The starting design is a 122-residue nanobody that sits across several strands and loops of bacterial DNA topoisomerase I, touching it with all three CDRs. Every structure here is modelled and every verdict on binding is a prediction drawn from those models, not a measurement.

Target sequence: MSCPECKEGYLTERRSGRGKIFFGCNRYPDCKFAAWDRPLAEPCPTCASPYLLQKFSKRDGPYVACPNKECDYRREITEQPGGPGGSPEASSAA

Starting binder: QVQLQESGGGLVQAGGSLRLSCAKSGRTDGLVAMGWFRQAPGKEREFVAAIFVDDGGTNYADSVKGRFTILRDKGMNTAYLQMNSLEPEDTAVYYCAAAYISDYRNRIIEFWGQGTQVTVSS

Predicted structure:
Amino acid sequence: MSCPECKEGYLTERRSGRGKIFFGCNRYPDCKFAAWDRPLAEPCPTCASPYLLQKFSKRDGPYVACPNKECDYRREITEQPGGPGGSPEASSAA
Amino acid sequence: QVQLQESGGGLVQAGGSLRLSCAKSGRTDGLVAMGWFRQAPGKEREFVAAIFVDDGGTNYADSVKGRFTILRDKGMNTAYLQMNSLEPEDTAVYYCAAAYISDYRNRIIEFWGQGTQVTVSS
């Protein structure tokens, strides 16, 4: 995935100290983008963020959220095929 | 808490060599890289070199490529900067940096040592 911040580099999965996986731009220090959560090349519909983050909650499971702390945009990822009263659009994303 | 202690600075003649050391104490969670920056009098702090903790990959500023080498002691949170073919323009305070991924901003942030003076005389 191209780096969502600088657009010139690309993201790599790397290990931090103690071994935790993160996603960082290969152009450090010219680009200091790095995230614990997988970035998605999908703009936030509420704010100007050029990307969203795929996150996980133990209570609610996987979801998508805006990286901007002043933005509260959030979209749950529901993988329930043909659920009752559900929209057909909900079956298109992972 | 992250603490950094530089050593190895001093006075050296042009064309000479010097090795800086940086010992990091404190947490390793989120550590991405260790590196060196420098600041000459009246100038902004500039990047010199970085080494990544996961695979030992390195980045250098163009001004030092081929002359400086960054090294890390894999088992000891210690970074070194080998500086060869020194020139008077390399005179600066050299700062060790420890780069951490931030939980708050999806960005790398650096912690800094207090600096060690390197003076290259003609």
């Amino acid at each position: 995935m191209s780096c969502p911040e600088c657009k010139e580099g690309y993201l790599t999965e790397r290990r931090s100290g103690r071994g935790k996986i993160f996603f960082g731009c290969n152009r450090y220090p010219d680009c200091k983008f790095a995230a614990w959560d997988r970035p998605l090349a999908e703009p936030c519909p509420t704010c100007a963020s050029p990307y969203l983050l795929q996150k996980f909650s133990k209570r609610d499971g996987p979801y998508v959220a805006c990286p901007n702390k002043e933005c509260d945009y959030r979209r749950e990822i529901t993988e329930q095929p043909g659920g009752p009263g559900g929209s057909p659009e909900a079956s298109s994303a992972a | 808490q992250v603490q950094l202690q530089e050593s190895g600075g001093g006075l050296v003649q042009a064309g000479g060599s010097l090795r800086l050391s940086c010992a990091k104490s404190g947490r390793t969670d989120g550590l991405v890289a260790m590196g060196w920056f420098r600041q000459a009098p009246g100038k902004e702090r500039e990047f010199v070199a970085a080494i990544f903790v996961d695979d030992g990959g390195t980045n250098y500023a163009d001004s030092v490529k081929g002359r400086f080498t960054i090294l890390r002691d894999k088992g000891m949170n210690t970074a070194y900067l080998q500086m060869n073919s020194l020139e008077p323009e390399d005179t600066a305070v050299y700062y060790c940096a420890a780069a951490y991924i931030s939980d708050y901003r999806n960005r790398i942030i650096e912690f800094w040592g207090q600096g060690t003076q390197v003076t290259v005389s003609s």

Numbering runs sequentially along each chain, not by an antibody scheme. CDR1 and CDR2 meet the target's arginine-rich stretch from Arg14 to Arg18, and CDR2 also reaches target Tyr28. CDR3 pairs its backbone with target Lys32 and Ala34 and rests Ile101 on a hydrophobic patch of target Phe22, Ala34, Ala35 and Trp36. Each step alters the best design so far, the incumbent.

In step 1, p.Thr28Ser+p.Asp54Leu+p.Ile101Arg is predicted to underperform the starting design by a wide margin. No reliable pose emerges. Leucine cannot keep binder Asp54's salt bridge to target Arg14, and arginine brings a charge to the hydrophobic patch. Either could hurt, but their effects are not separated.

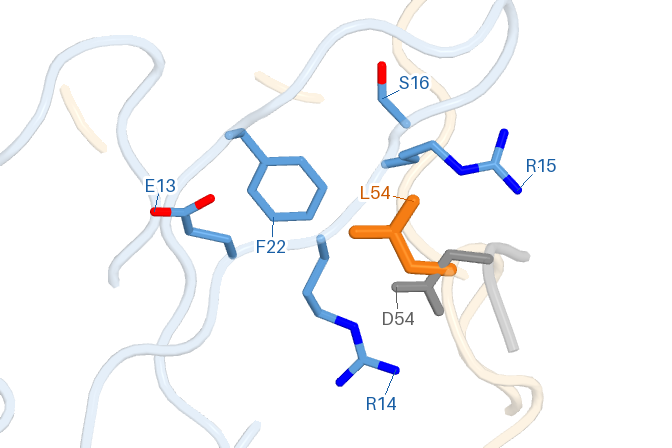
The p.Asp54Leu substitution laid onto the earlier pose, old side chain gray and new orange, with target Arg14, Arg15 and Ser16 in blue. Each close-up shows one of several predicted models, with close polar atoms joined by dashes; the description keeps to bonds found in a majority of the models.

Bearing p.Thr28Leu in step 2, the binder is expected to bind with about unchanged strength. Binder Thr28 only grazes target Gly17 and Arg18, whereas leucine lies against Arg18. The added contact brings no evident benefit, and the incumbent stays.

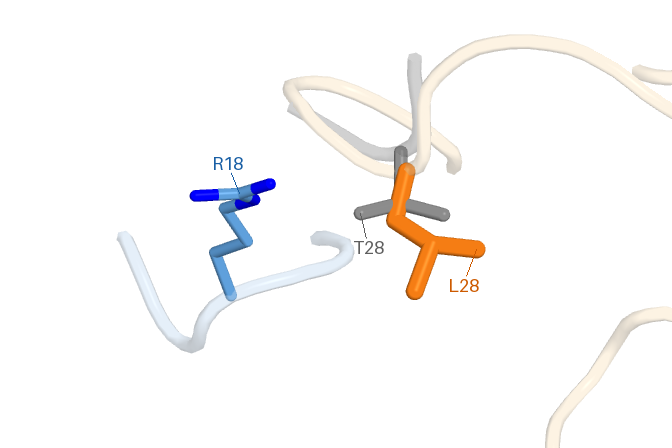
The p.Thr28Leu substitution beside target Arg18.

In silico, step 3's p.Val32Phe+p.Arg105Ile+p.Glu110Tyr should lower affinity sharply. The variant cannot be placed with confidence. In the incumbent, Glu110 hydrogen-bonds to target Tyr28 and forms a salt bridge with target Lys32, a pairing that neutral tyrosine cannot reproduce. Phenylalanine may also crowd target Phe22, where binder Val32 rests, while binder Arg105 has no steady contact to lose.

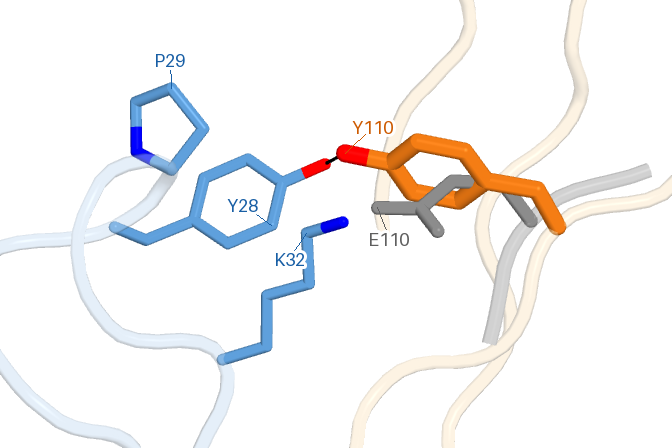
The p.Glu110Tyr substitution with target Tyr28, Pro29 and Lys32.

Step 4's variant, p.Asp54Asn, has higher predicted affinity than the incumbent and replaces it. Asparagine gives up the salt bridge and packing with target Arg14, stays against Arg15 and gains a hydrogen bond to the backbone of Ser16. Elsewhere, binder Val32 picks up target Ser16 and binder Ile101 loses target Ala35. An amide can donate a hydrogen bond where a carboxylate cannot, which seems to matter more here than charge.

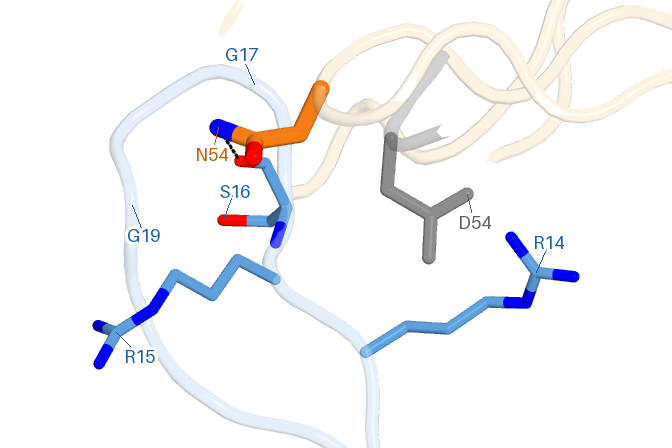
The p.Asp54Asn substitution with target Arg14, Arg15 and Ser16.

Introduced in step 5, p.Phe52Leu+p.Tyr104Phe leaves predicted affinity severely compromised, with no dependable pose. Binder Phe52 lies against target Arg14 and Tyr28, whereas binder Tyr104 by now merely brushes target Lys69. Loss of the ring at 52 is the likelier cause, since a flat aromatic face suits both arginine and tyrosine, but it is not tested alone.

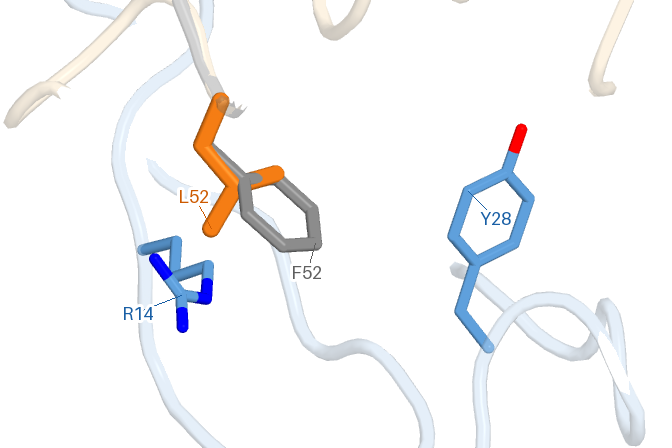
The p.Phe52Leu substitution laid onto the earlier pose, with target Arg14 and Tyr28.

In step 6, p.Asp29Ser+p.Ile101Met is predicted to outperform the incumbent, and both substitutions are kept. Binder residue 29 makes only marginal contact with target Arg18 just before and after the change. Binder Met101 holds target Phe22, Ala34 and Trp36 and recovers Ala35. Its longer, flexible chain may fit the patch better, though the gain belongs to the pair.

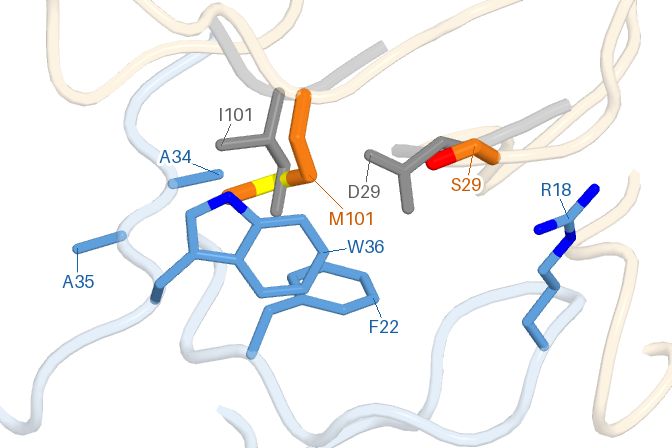
The p.Asp29Ser+p.Ile101Met substitutions with target Arg18, Phe22, Ala34, Ala35 and Trp36.

Bearing p.Gly57Glu+p.Asn59Arg+p.Asn106Gln in step 7, the binder is expected to bind more strongly and becomes the incumbent. Its Glu57 forms a salt bridge with target Arg14, where glycine had no steady contact. Its Arg59 keeps the hydrogen bond to the backbone of target Tyr28 and also reaches that of Asn26. This brings a positive charge near target Arg14, which the new glutamate may offset.

Binder Gln106 does what Asn106 was doing: it rests on target Phe33 and Ala35, pairs backbones with Ala34 and hydrogen-bonds to Tyr51. Binder Phe37 loses touch with target Pro29. The new CDR2 contacts plausibly explain the gain, but no substitution is isolated.

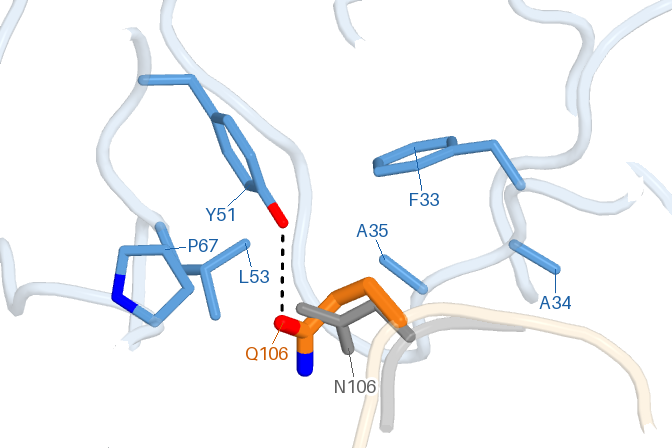
The p.Asn106Gln substitution with target Phe33, Ala34, Ala35 and Tyr51.

In silico, step 8's p.Phe52Glu+p.Asp55Arg+p.Glu57Leu should lower affinity greatly. No convincing pose is found. Together the substitutions remove the ring and the carboxylates that surround target Arg14, and binder Arg55 may repel it. The acid added at 52 evidently does not compensate.

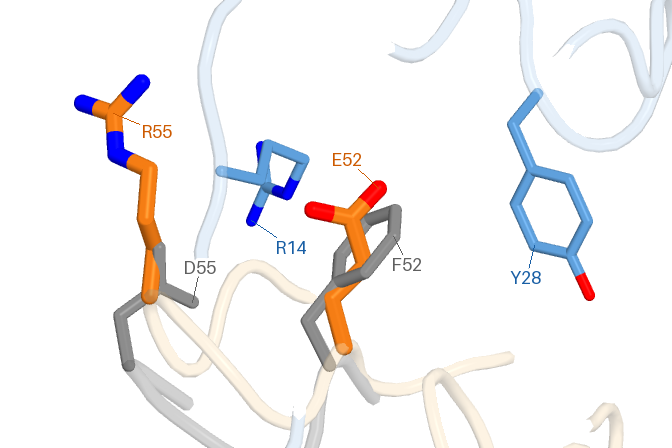
The p.Phe52Glu+p.Asp55Arg substitutions laid onto the earlier pose, with target Arg14 and Tyr28.

Step 9's variant, p.Ser29Ala+p.Arg59Ile+p.Glu110Trp, has far lower predicted affinity than the incumbent and an uncertain placement. Binder Ser29 has little contact to lose. Isoleucine, however, cannot make Arg59's side-chain hydrogen bonds to the target backbone, and tryptophan offers no charge to target Lys32. Both losses may contribute.

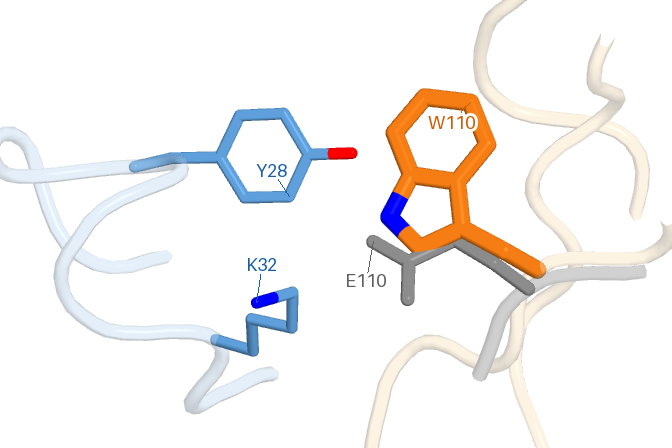
The p.Glu110Trp substitution with target Tyr28 and Lys32.

Introduced in step 10, p.Met101Leu+p.Tyr104Asn+p.Ile108Glu gives a reduced predicted affinity. The contacts do not explain this: binder residues 101 and 108 keep their partners, Asn104 gains packing and a backbone hydrogen bond with target Lys69, and the backbone of binder Ser102 bonds to target Trp36. One possible cost is stripping water from charged Glu108 as it takes isoleucine's place against target Tyr28 and Ala34.

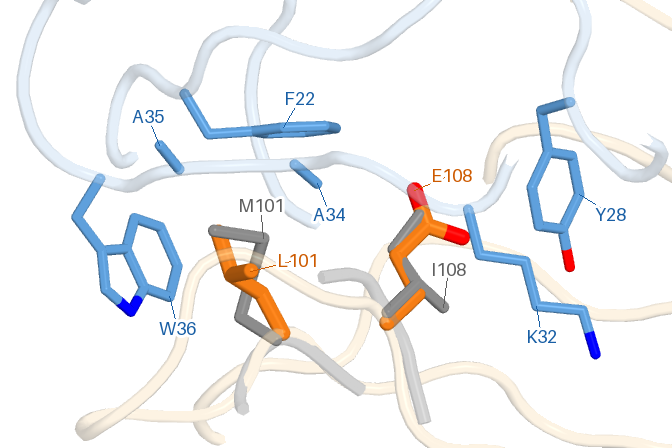
The p.Met101Leu+p.Ile108Glu substitutions with target Phe22, Tyr28, Lys32, Ala34 and Trp36.

In step 11, p.Glu110Trp is predicted to underperform the incumbent badly. This substitution alone leaves the binder without a trustworthy pose, so it could account for step 9. The likely reason is loss of the carboxylate that links target Tyr28 and Lys32, perhaps compounded by tryptophan's bulk.

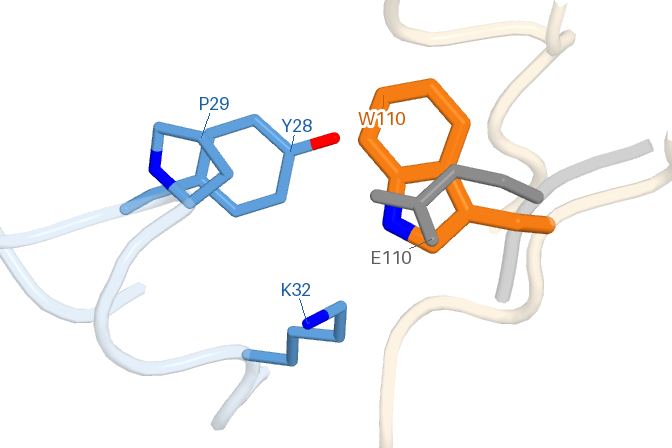
The p.Glu110Trp substitution with target Tyr28, Pro29 and Lys32.

Bearing p.Gln106Tyr in step 12, the binder is expected to bind less strongly. Tyrosine retains the packing and backbone pairing and extends to target Leu53 and Pro67, but the hydrogen bond to target Tyr51 disappears. A well-placed amide appears to be worth more here than extra surface.

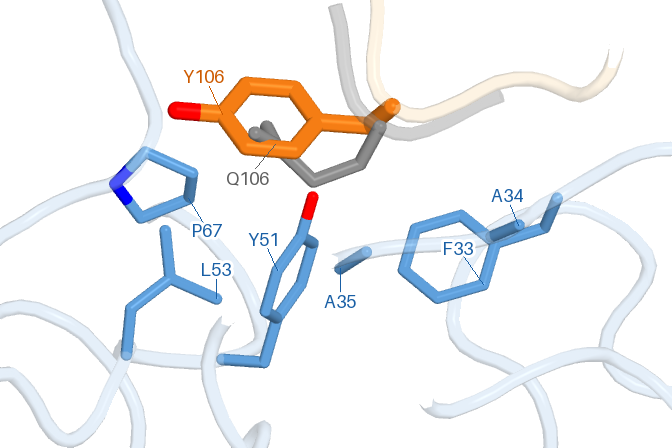
The p.Gln106Tyr substitution with target Phe33, Ala35, Tyr51, Leu53 and Pro67.

In silico, step 13's p.Ile108Val+p.Glu110Ala should lower affinity steeply, and the pose is unresolved. Valine trims the side chain lying on target Tyr28 and Ala34, while alanine deletes the partner of target Lys32. Neither adds bulk, which suggests that the acid at 110 matters in itself, although valine may share the blame.

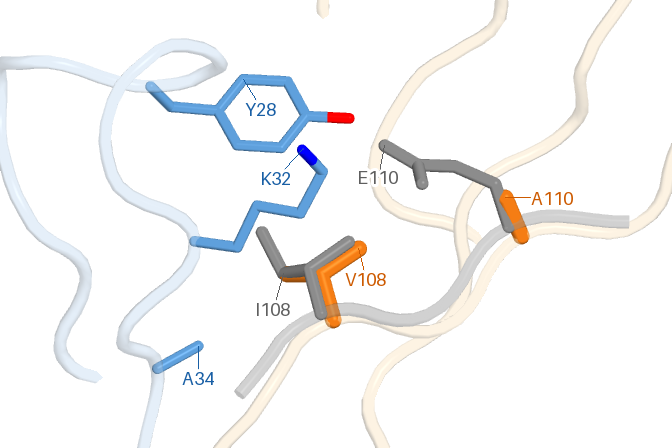
The p.Ile108Val+p.Glu110Ala substitutions with target Tyr28, Lys32 and Ala34.

Step 14's variant, p.Ser29Leu+p.Arg59Trp+p.Glu110Ser, has much lower computed affinity than the incumbent and no settled pose. Serine is polar but short and uncharged, so it is probably a poor partner for target Lys32. Rigid tryptophan is also unlikely to reproduce arginine's bonds to the backbone of target Asn26 and Tyr28.

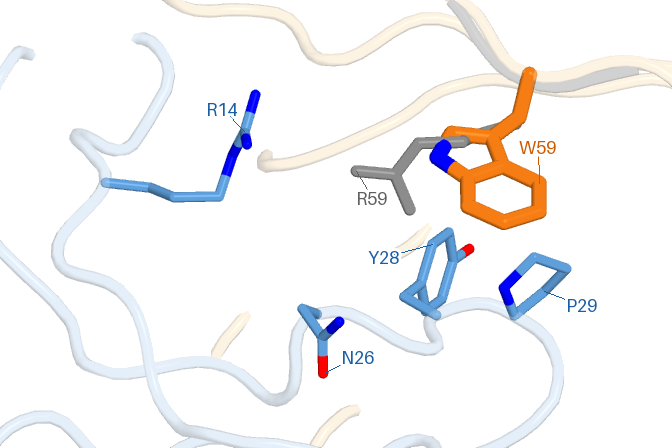
The p.Arg59Trp substitution laid onto the earlier pose, with target Arg14, Asn26, Tyr28 and Pro29.

Introduced in step 15, p.Ser29Asp+p.Met101Ile+p.Gln106Asn gives a weaker predicted affinity. All three restore starting residues. Binder Ile101 loses target Ala35, binder Asn106 loses target Phe33 while still bonding to Tyr51, and binder Asp29 only skims target Arg18. This fits the idea that the longer side chains at 101 and 106 pack more fully, without showing which matters more.

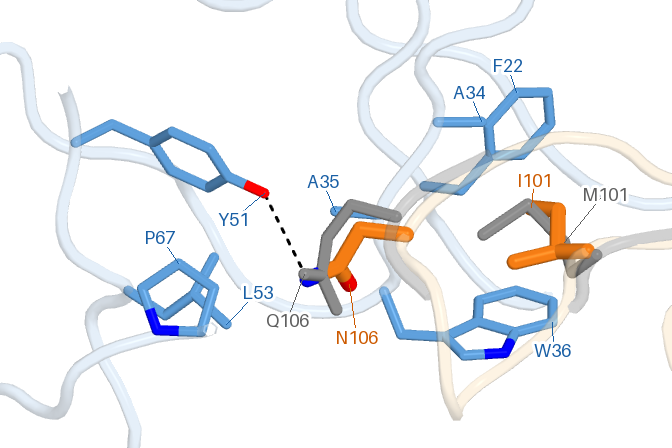
The p.Met101Ile+p.Gln106Asn substitutions with target Phe22, Ala34, Ala35, Trp36 and Tyr51.

In step 16, p.Asn54Leu+p.Arg59Ala is predicted to fall far short of the incumbent. Binder Leu54 still lies against target Arg15 but loses the bond to Ser16. Binder Ala59 makes no lasting contact, and binder Phe52 comes away from target Tyr28. The lost hydrogen bonds to the target backbone are a plausible cause.

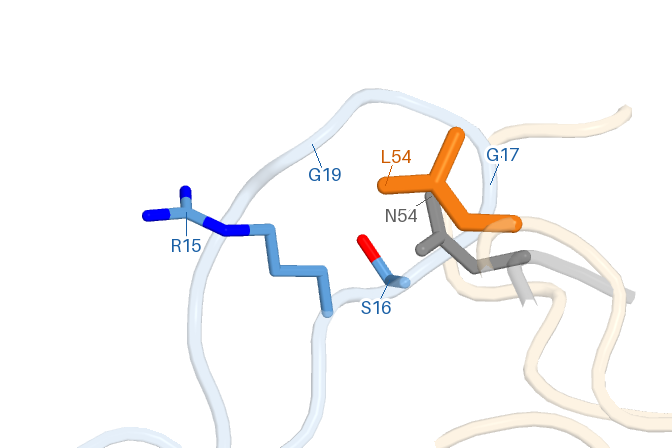
The p.Asn54Leu substitution with target Arg15, Ser16, Gly17 and Gly19.

The best design overall is that of step 7, carrying p.Asp29Ser+p.Asp54Asn+p.Gly57Glu+p.Asn59Arg+p.Ile101Met+p.Asn106Gln. It is predicted to bind far better than the start, and its interface is modelled with confidence.

Final binder: QVQLQESGGGLVQAGGSLRLSCAKSGRTSGLVAMGWFRQAPGKEREFVAAIFVNDGETRYADSVKGRFTILRDKGMNTAYLQMNSLEPEDTAVYYCAAAYMSDYRQRIIEFWGQGTQVTVSS

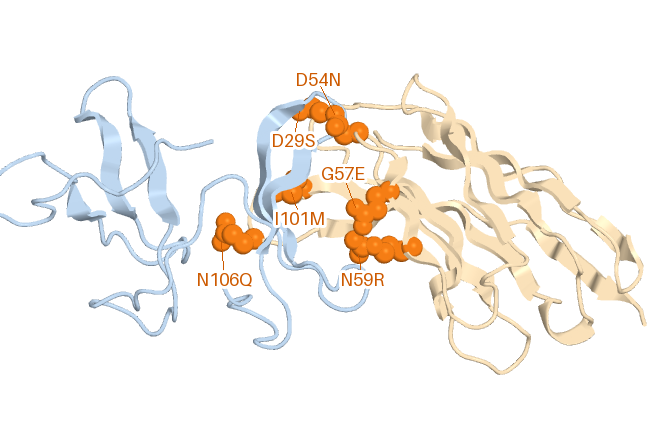
The whole final complex, target pale blue and binder pale orange, with side chains that differ from the start as orange spheres.

Against this target, the predictions favor a binder that hydrogen-bonds to exposed backbone. Binder Asn54 and Arg59 do so at target Ser16, Asn26 and Tyr28, while the main chain of binder Leu31 pairs with target Gly17, and that of binder residues 106 to 108 with target Lys32 and Ala34. Around target Arg14 they favor an aromatic ring at binder position 52 and acids at 55 and 57, but a neutral amide at 54.

In CDR3 they favor flexible, hydrophobic methionine at 101, glutamine at 106 to reach target Tyr51, isoleucine at 108, and glutamate at 110 for target Tyr28 and Lys32. Single substitutions support the choices at 54, 106 and 110, while the rest are inferred from combinations. The predictions argue against replacing binder Glu110 or Phe52, putting charge at 101 or 108, and trading hydrogen bonds at 54, 59 or 106 for hydrophobic side chains.